The starting design was a 124-residue nanobody (VHH) with no reliably predicted position on its target, a DRBM domain-containing protein from Candolleomyces aberdarensis. All structures here were predicted, and the binding outcomes were computed from them rather than measured.

Target sequence: MADAAGSCQRFNNAAQKVYKGSRLPKVIAWETNDVKVNLWTAEARLLLTNGDVEQKFPQKSADSKQEAKDLAASLGYQWLRKEFPGLVN

Starting binder: QVKLEESGGGLVQAGGSLRLSCAASERSLINYDWAWFRQAPGAEREFVAVIDHFFNAPYYADSVKGRFTISRDNAKVTVYLQMNNLKREDTAVYFCAVGRGSPGNERPSLYDYWGQGTQVTVSS

Co-folded model of the target and the binder:
Amino acid sequence: MADAAGSCQRFNNAAQKVYKGSRLPKVIAWETNDVKVNLWTAEARLLLTNGDVEQKFPQKSADSKQEAKDLAASLGYQWLRKEFPGLVN
Amino acid sequence: QVKLEESGGGLVQAGGSLRLSCAASERSLINYDWAWFRQAPGAEREFVAVIDHFFNAPYYADSVKGRFTISRDNAKVTVYLQMNNLKREDTAVYFCAVGRGSPGNERPSLYDYWGQGTQVTVSS
């Protein structure tokens, strides 16, 4: 639980360390309209400074907004750890 | 030397289907992201689809969602693009690209290796 709860912060910190402001981490979330699925869906992104989406990571859903955001952010964080192992721990 | 060899293009009637293949000469490329781009005459190269190496997740341009499916076969070091319900607007040269691209990344500059392209022409 602690790891999931901190994943937005870990994603933000990792992106800042890797890109130093040239790419901006963002996690977006929205209410899911399909009543057969979880209530919230989220997606982590890396943006260019002009706001364009550079990368987007797989979507995750959960019953709460924060849980969905942390699940989505954990994928962005895992990718950064793998791609930049000397910078991200 | 890395070589990407596309096949499967051709002439097809609107509403029809084609399956493109792109085979790589080096097995190490299974650790990379694999994408398809296309370029119509007089247009800029346009992102179509990518399947990332880390999550094995497909991403599609909005114009092809629901009609095209990207997949890959790591044993054959090959990526496929299944194109269904083809439209005149899908007429283009289709390029396979491989690189350190990022999940959901649509920018050509992140792709290091490119095929020569295969023509898809959708008539009527």

Residues are numbered sequentially along each chain, not by an antibody scheme. All substitutions were in the binder, and each variant was built on the best design so far.

Predicted binding by the R100S/S102T variant trailed that of the starting design. The substitutions removed a positive charge from CDR3 and added a methyl group nearby. Neither design had a dependable placement, so contacts could not explain the decline.

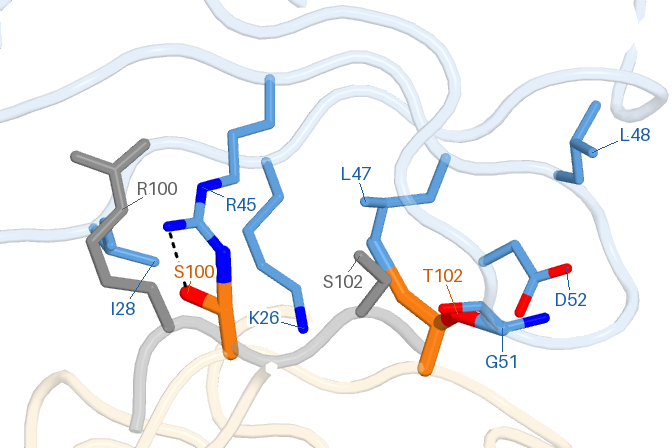
R100S/S102T near target Lys26, Arg45 and Leu47, with the old binder overlaid on the new pose, old side chains gray, new ones orange and target residues blue. In every panel, a dashed line is a polar contact in that particular model; the description keeps to bonds found in a majority of the models.

With F54Y/P103Y, the modelled association with the target seemed to deteriorate. A CDR2 ring gained a hydroxyl and a rigid CDR3 proline became a large aromatic residue, but the binder's position remained uncertain.

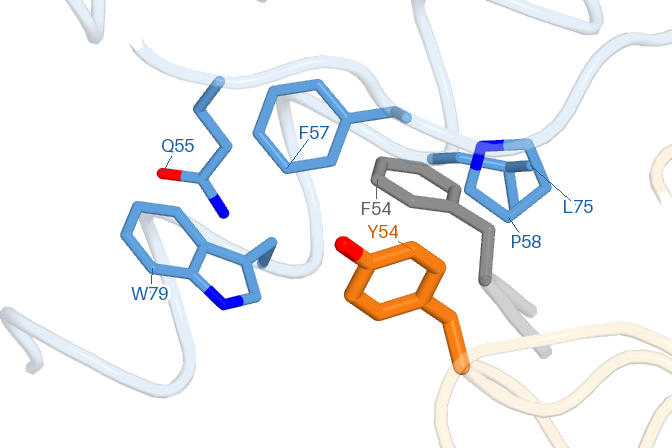
F54Y near target Phe57, Leu75 and Trp79, with the old binder overlaid on the new pose.

In a word, the prediction for F54Y/N105D was worse. The same hydroxyl came this time with a negative charge in CDR3, and again there was no trustworthy interface to interpret.

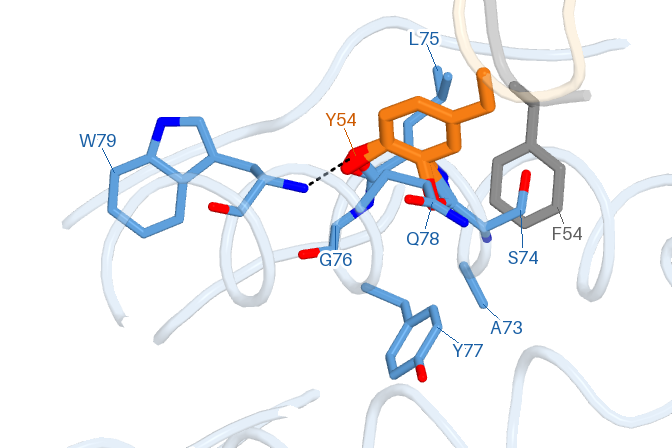
F54Y near target Leu75, Gln78 and Trp79, with the old binder overlaid on the new pose.

Against the target, the H53N/E106Q form was predicted to perform worse than the starting design. Neutral amides replaced a CDR2 histidine and a CDR3 acid without settling the binder on a site.

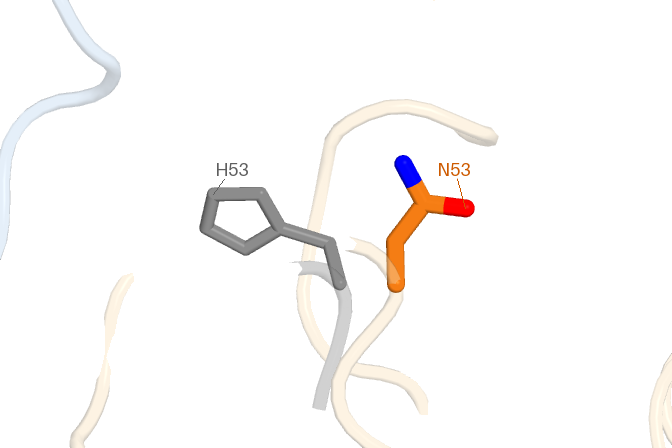
H53N, with the old binder overlaid on the new pose and no target residue close enough to draw.

Checked in silico, F54D/Y59F/S102R/N105M looked like a downgrade. CDR2 traded a ring for an acid and lost a hydroxyl, while CDR3 gained two long side chains. The placement stayed unresolved, and the starting design was retained.

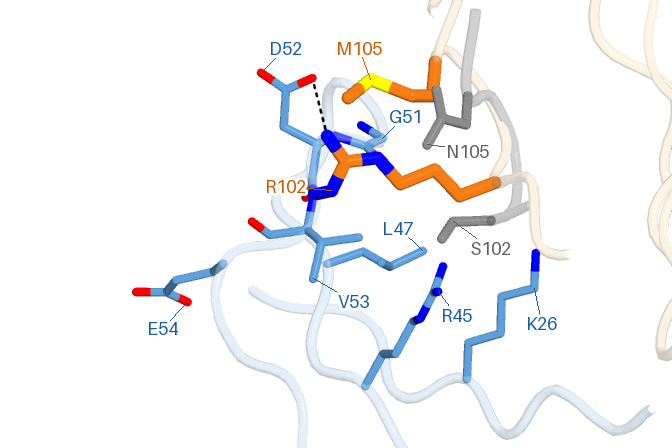
S102R/N105M near target Arg45, Asp52 and Glu54, with the old binder overlaid on the new pose.

Predicted binding by the N105T/R107I variant far surpassed that of the starting design, and both substitutions were carried forward. The binder now had a defined position. In CDR3, Thr105 hydrogen-bonded to the backbone of target Glu54, a strand residue, and Ile107 packed against the same glutamate. Binder Phe54 and Phe55, in CDR2, rested on the target helix around Trp79. Both new residues are beta-branched and favor an extended backbone, which may have suited a loop lying beside a strand, though neither was tried alone.

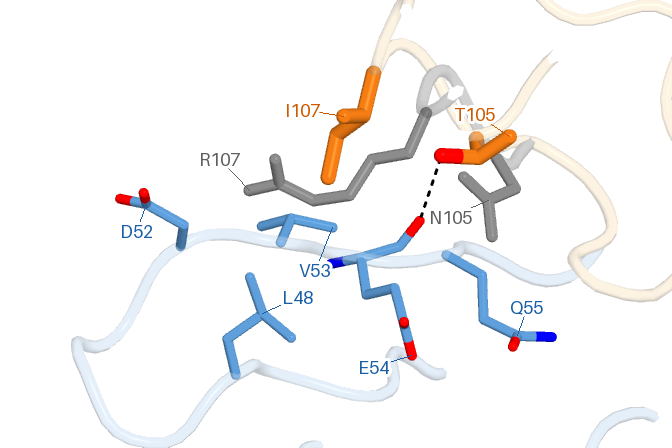
N105T/R107I with target Leu48, Val53, Glu54 and Gln55.

With S102V/G104Y, the modelled association seemed to deteriorate sharply from the best design so far. In CDR3, Ser102 had lain against target Gln55, and Gly104 had grazed target Lys56. With both enlarged, the binder lost its defined position, perhaps because the loop as it then stood could not absorb the bulk.

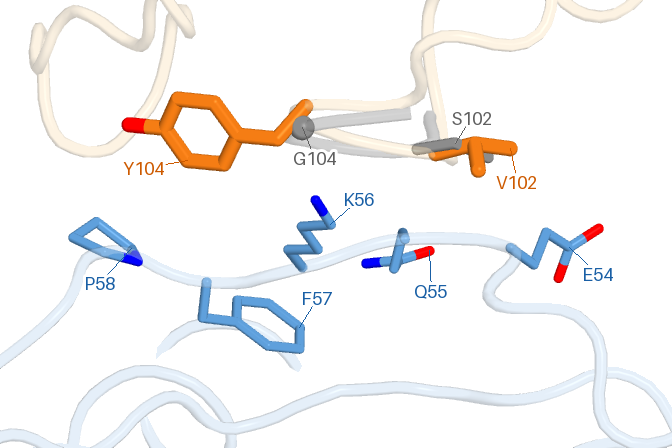
S102V/G104Y with target Gln55, Lys56, Phe57 and Pro58.

In short, the prediction for H53W/P103V was far worse. Binder His53 had made no lasting contact, but Pro103 had formed a backbone-to-backbone hydrogen bond with target Lys56 and leaned on target Trp79. The variant could not be placed reliably. Proline's rigidity may have mattered while its neighbor was a flexible glycine.

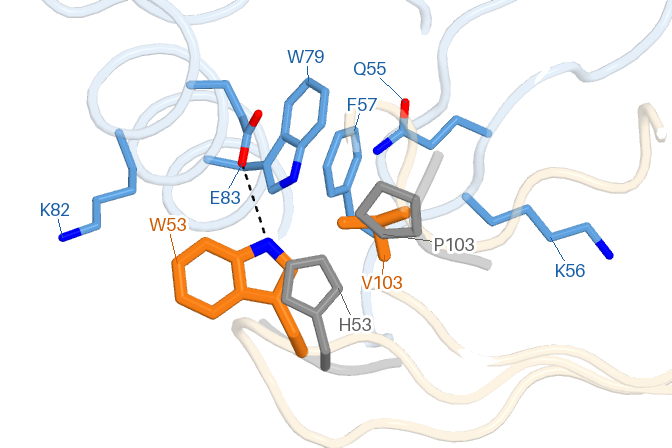
H53W/P103V with target Lys56, Phe57, Trp79 and Lys82.

Against the target, the H53W/G104Y form was predicted to perform far worse than the best design so far. Large rings entered two binder positions that had made little or no contact, and the pose became uncertain. Glycine permits backbone angles that other residues resist, so its loss may have disturbed the hydrogen bond made by binder Pro103.

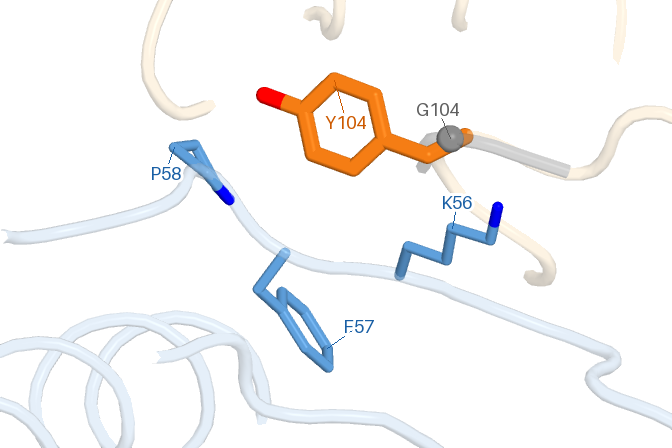
G104Y with target Lys56, Phe57 and Pro58.

Checked in silico, F54I/F55Y/Y59D/P103N looked like a major downgrade. Binder Phe54 had covered target Trp79 and Lys82, while binder Phe55 had sat among target Phe57, Pro58, Leu75 and Trp79. Binder Tyr59 had lain along target Lys56 to Pro58, and Pro103 had supplied the backbone bond. No dependable pose remained, plausibly because smaller or more polar residues suited this largely hydrophobic patch poorly.

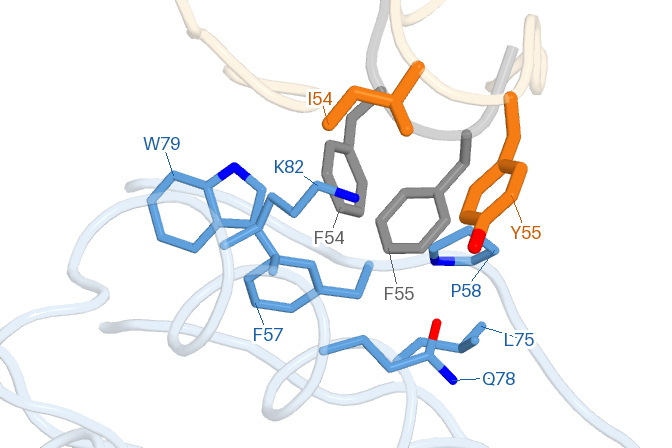
F54I/F55Y overlaid on the earlier pose, with target Phe57, Leu75, Trp79 and Lys82.

Predicted binding by the G104Y/L110R variant trailed far behind that of the best design so far. Unlike glycine, binder Tyr104 packed along target Lys56, Phe57 and Pro58. Binder Tyr59 gained a hydrogen bond to that lysine but left the other two residues, and binder Ala57 lost touch with target Pro58. Further along CDR3, where leucine had only brushed target Glu54, Arg110 formed a salt bridge with it but also approached target Arg23. Charge repulsion and lost packing may have outweighed the gains.

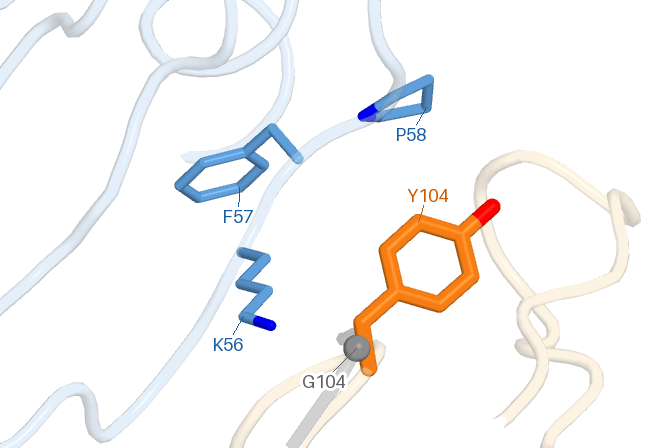
G104Y beside target Lys56, Phe57 and Pro58.

With D52S/P103V/G104Y/L110R, the modelled association seemed to improve, and all four substitutions were carried forward. Binder Val103 packed against target Phe57 as well as Trp79, and the backbone bond to target Lys56 passed from binder position 103 to Tyr104, which also covered target Lys56 to Pro58. Binder Arg110 paired with target Glu54, now without the close approach to Arg23. Binder Ala57 and Tyr59 changed contacts as in the preceding variant.

Only D52S/P103V separated these two variants. Binder position 52 had no persistent target contact as either residue, so the likelier explanation was that valine let the loop align Tyr104 with the strand, although an indirect effect of Ser52 could not be excluded.

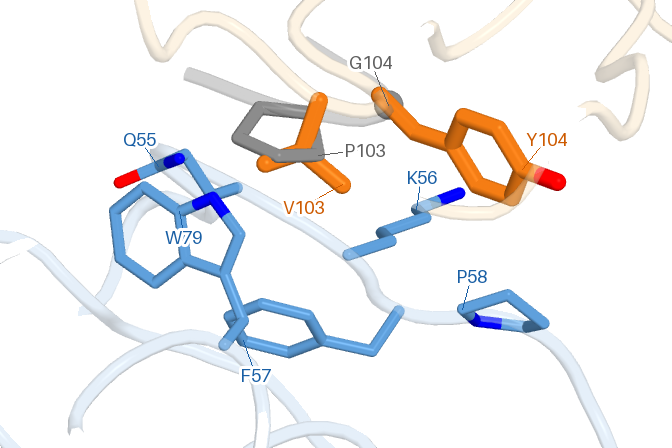
P103V/G104Y with target Lys56, Phe57, Pro58 and Trp79.

Summed up briefly, the prediction for V103P/Y104F was much worse. Both binder residues kept their packing partners, but position 104 lost its backbone bond to target Lys56. That bond does not use the tyrosine hydroxyl, so proline may have held the backbone out of line. It had also been absent when Pro103 preceded Tyr104.

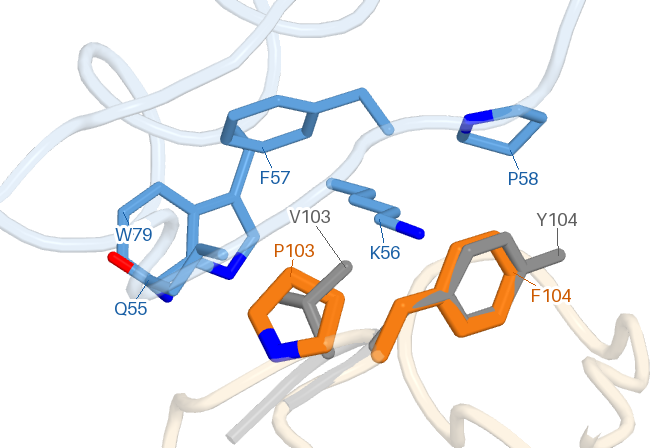
V103P/Y104F with target Lys56, Phe57, Pro58 and Trp79.

Against the target, the H53W/S102V form was predicted to perform better than the best design so far, and it was carried forward. Binder position 53 still made no steady contact, and Val102 only skimmed target Gln55, as serine had, so the contacts did not explain the gain. Both substitutions had appeared in poorer variants with a different CDR3, suggesting that the surrounding sequence mattered.

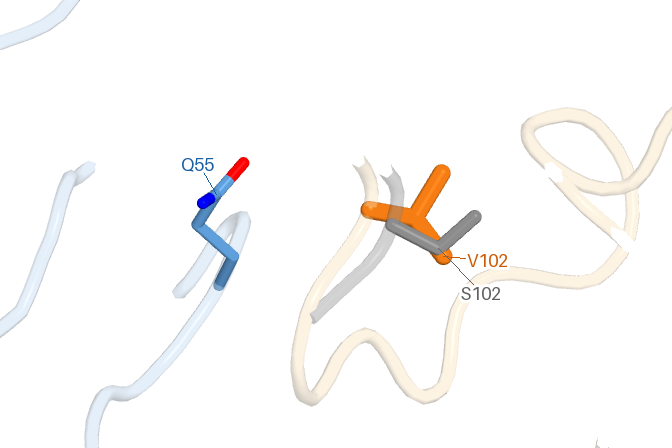
S102V with target Gln55.

Checked in silico, Y104L/T105N looked like a large downgrade. Binder Leu104 kept the tyrosine's packing partners but lost the backbone bond to target Lys56. Binder Asn105 still bonded to the backbone of target Glu54, against which binder Arg110 now packed in place of Ile107. The backbone of binder Gly101 gained a hydrogen bond to target Gln55, which apparently did not make up for the losses.

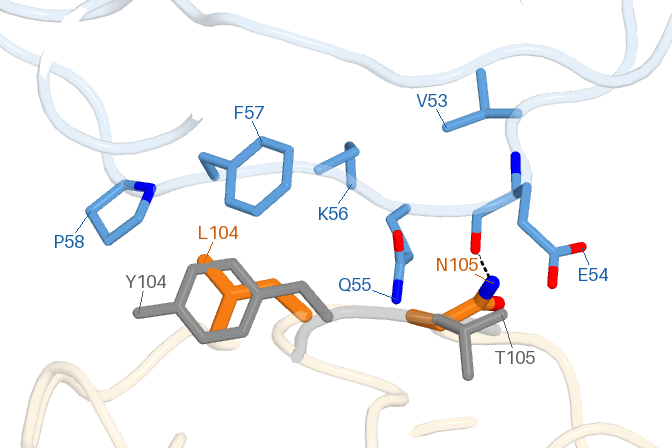
Y104L/T105N with target Glu54, Gln55, Lys56 and Phe57.

Predicted binding by the V102S/V103F variant fell far short of the best design so far, and its placement became unreliable. Binder Val102 had hardly met the target, whereas Val103 had fitted against target Phe57 and Trp79. A phenyl ring may have been too large there, though the return to serine could have contributed.

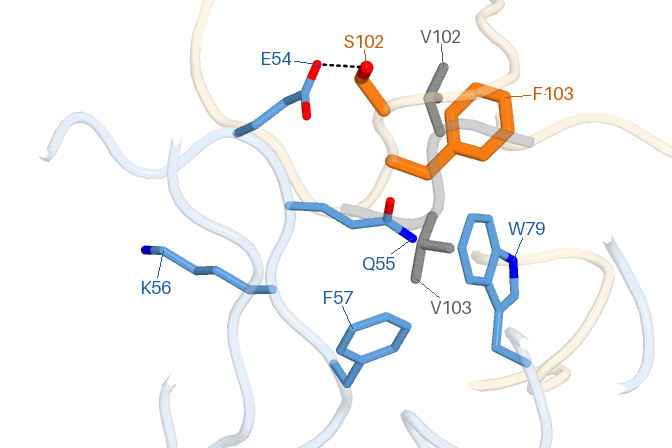
V102S/V103F with target Gln55, Phe57 and Trp79.

With F54L/F55M/Y104W/T105S, the modelled association seemed to deteriorate severely, leaving no clear pose. Flexible chains replaced the two CDR2 rings on target Trp79, while both CDR3 residues that bonded to the target's backbone changed size. Both parts of the interface were altered, so no single substitution could be blamed.

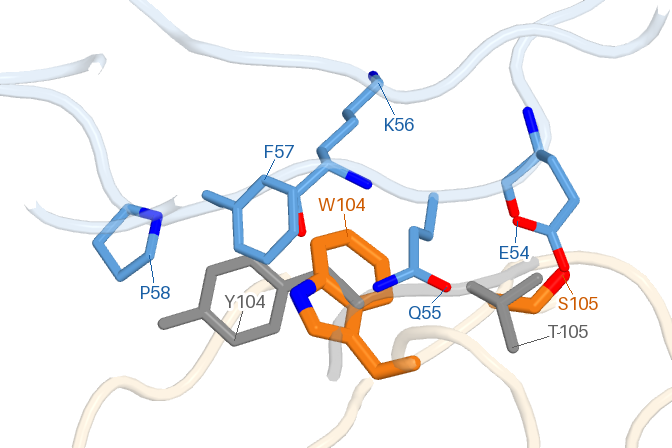
Y104W/T105S overlaid on the earlier pose, with target Glu54, Lys56 and Phe57.

Put briefly, the prediction for F54V/G101V/Y104H/R110A was far worse, and the binder could not be placed with confidence. The variant shrank two packing residues, removed the salt bridge to target Glu54, and added bulk where binder Gly101 had just reached target Gln55, Trp79 and Glu83. Any of these could have contributed.

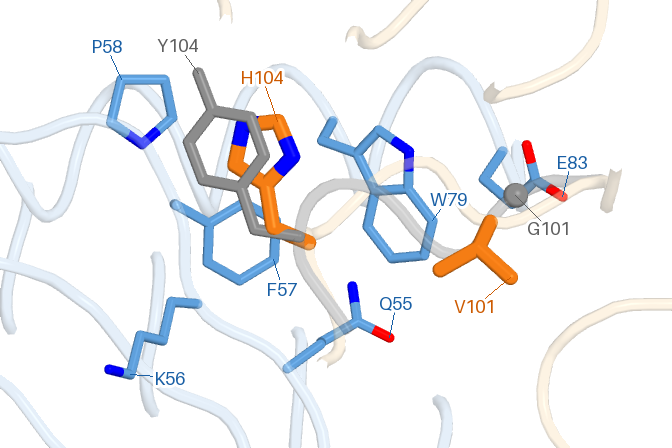
G101V/Y104H overlaid on the earlier pose, with target Gln55, Lys56, Trp79 and Glu83.

Against the target, the Y59A/G101A/Y104F/T105V form was predicted to perform much worse than the best design so far, and it had no settled position. Alanine could not reproduce binder Tyr59's packing and hydrogen bond with target Lys56. Valine matches threonine in shape but lacks the hydroxyl with which binder Thr105 had bonded to target Glu54. These losses were plausible causes, although the substitutions at 101 and 104 came with them.

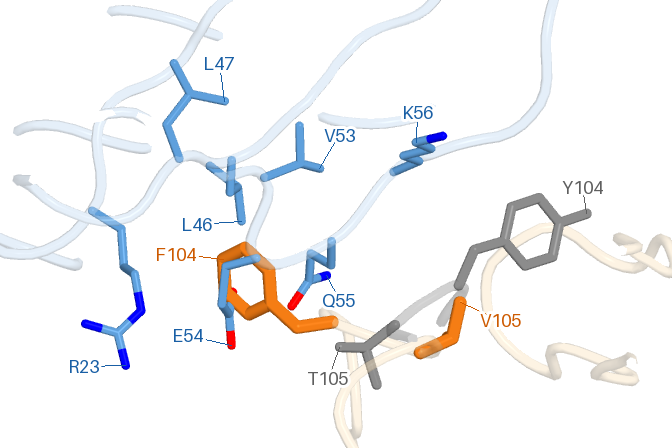
Y104F/T105V overlaid on the earlier pose, with target Val53, Glu54, Gln55 and Lys56.

The best design overall was the one reached with H53W/S102V, which carried D52S/H53W/S102V/P103V/G104Y/N105T/R107I/L110R relative to the start. Its predicted binding was far better than the starting design's, and its interface was modelled with confidence.

Final binder: QVKLEESGGGLVQAGGSLRLSCAASERSLINYDWAWFRQAPGAEREFVAVISWFFNAPYYADSVKGRFTISRDNAKVTVYLQMNNLKREDTAVYFCAVGRGVVYTEIPSRYDYWGQGTQVTVSS

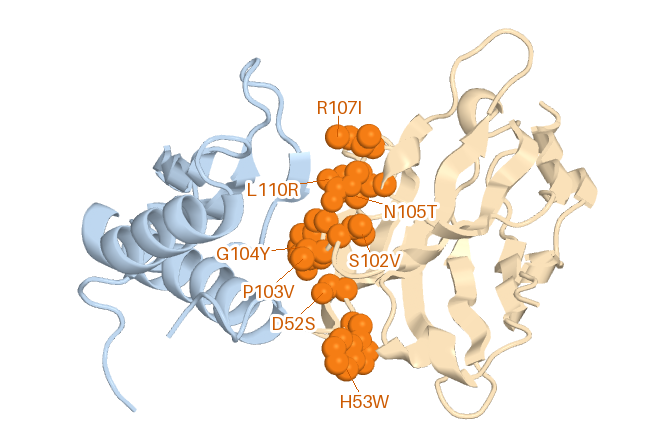
The whole final complex, with the target pale blue, the binder pale orange and side chains that differ from the start as orange spheres.

Overall, the predictions favored a binder that followed the target strand from Glu54 to Lys56 and covered the adjoining hydrophobic patch of Phe57, Pro58, Leu75 and Trp79. In CDR2, that meant aromatic rings, with Phe54 on the helix, Phe55 in the patch and Tyr59 bonded to target Lys56. In CDR3, it meant compact, hydrophobic Val103 together with Tyr104 and its backbone bond, followed by a hydrogen-bonding side chain at Thr105 and a branched hydrophobic one at Ile107. Complementary charges completed the interface, with binder Glu106 opposite target Lys56 and binder Arg110 opposite target Glu54.

The predictions disfavored variants that removed the CDR2 rings, put a large ring at binder position 103, paired Pro103 with an aromatic residue at 104, or otherwise gave up the backbone bond to target Lys56. Because substitutions always came in groups, these preferences applied to combinations more firmly than to any single residue.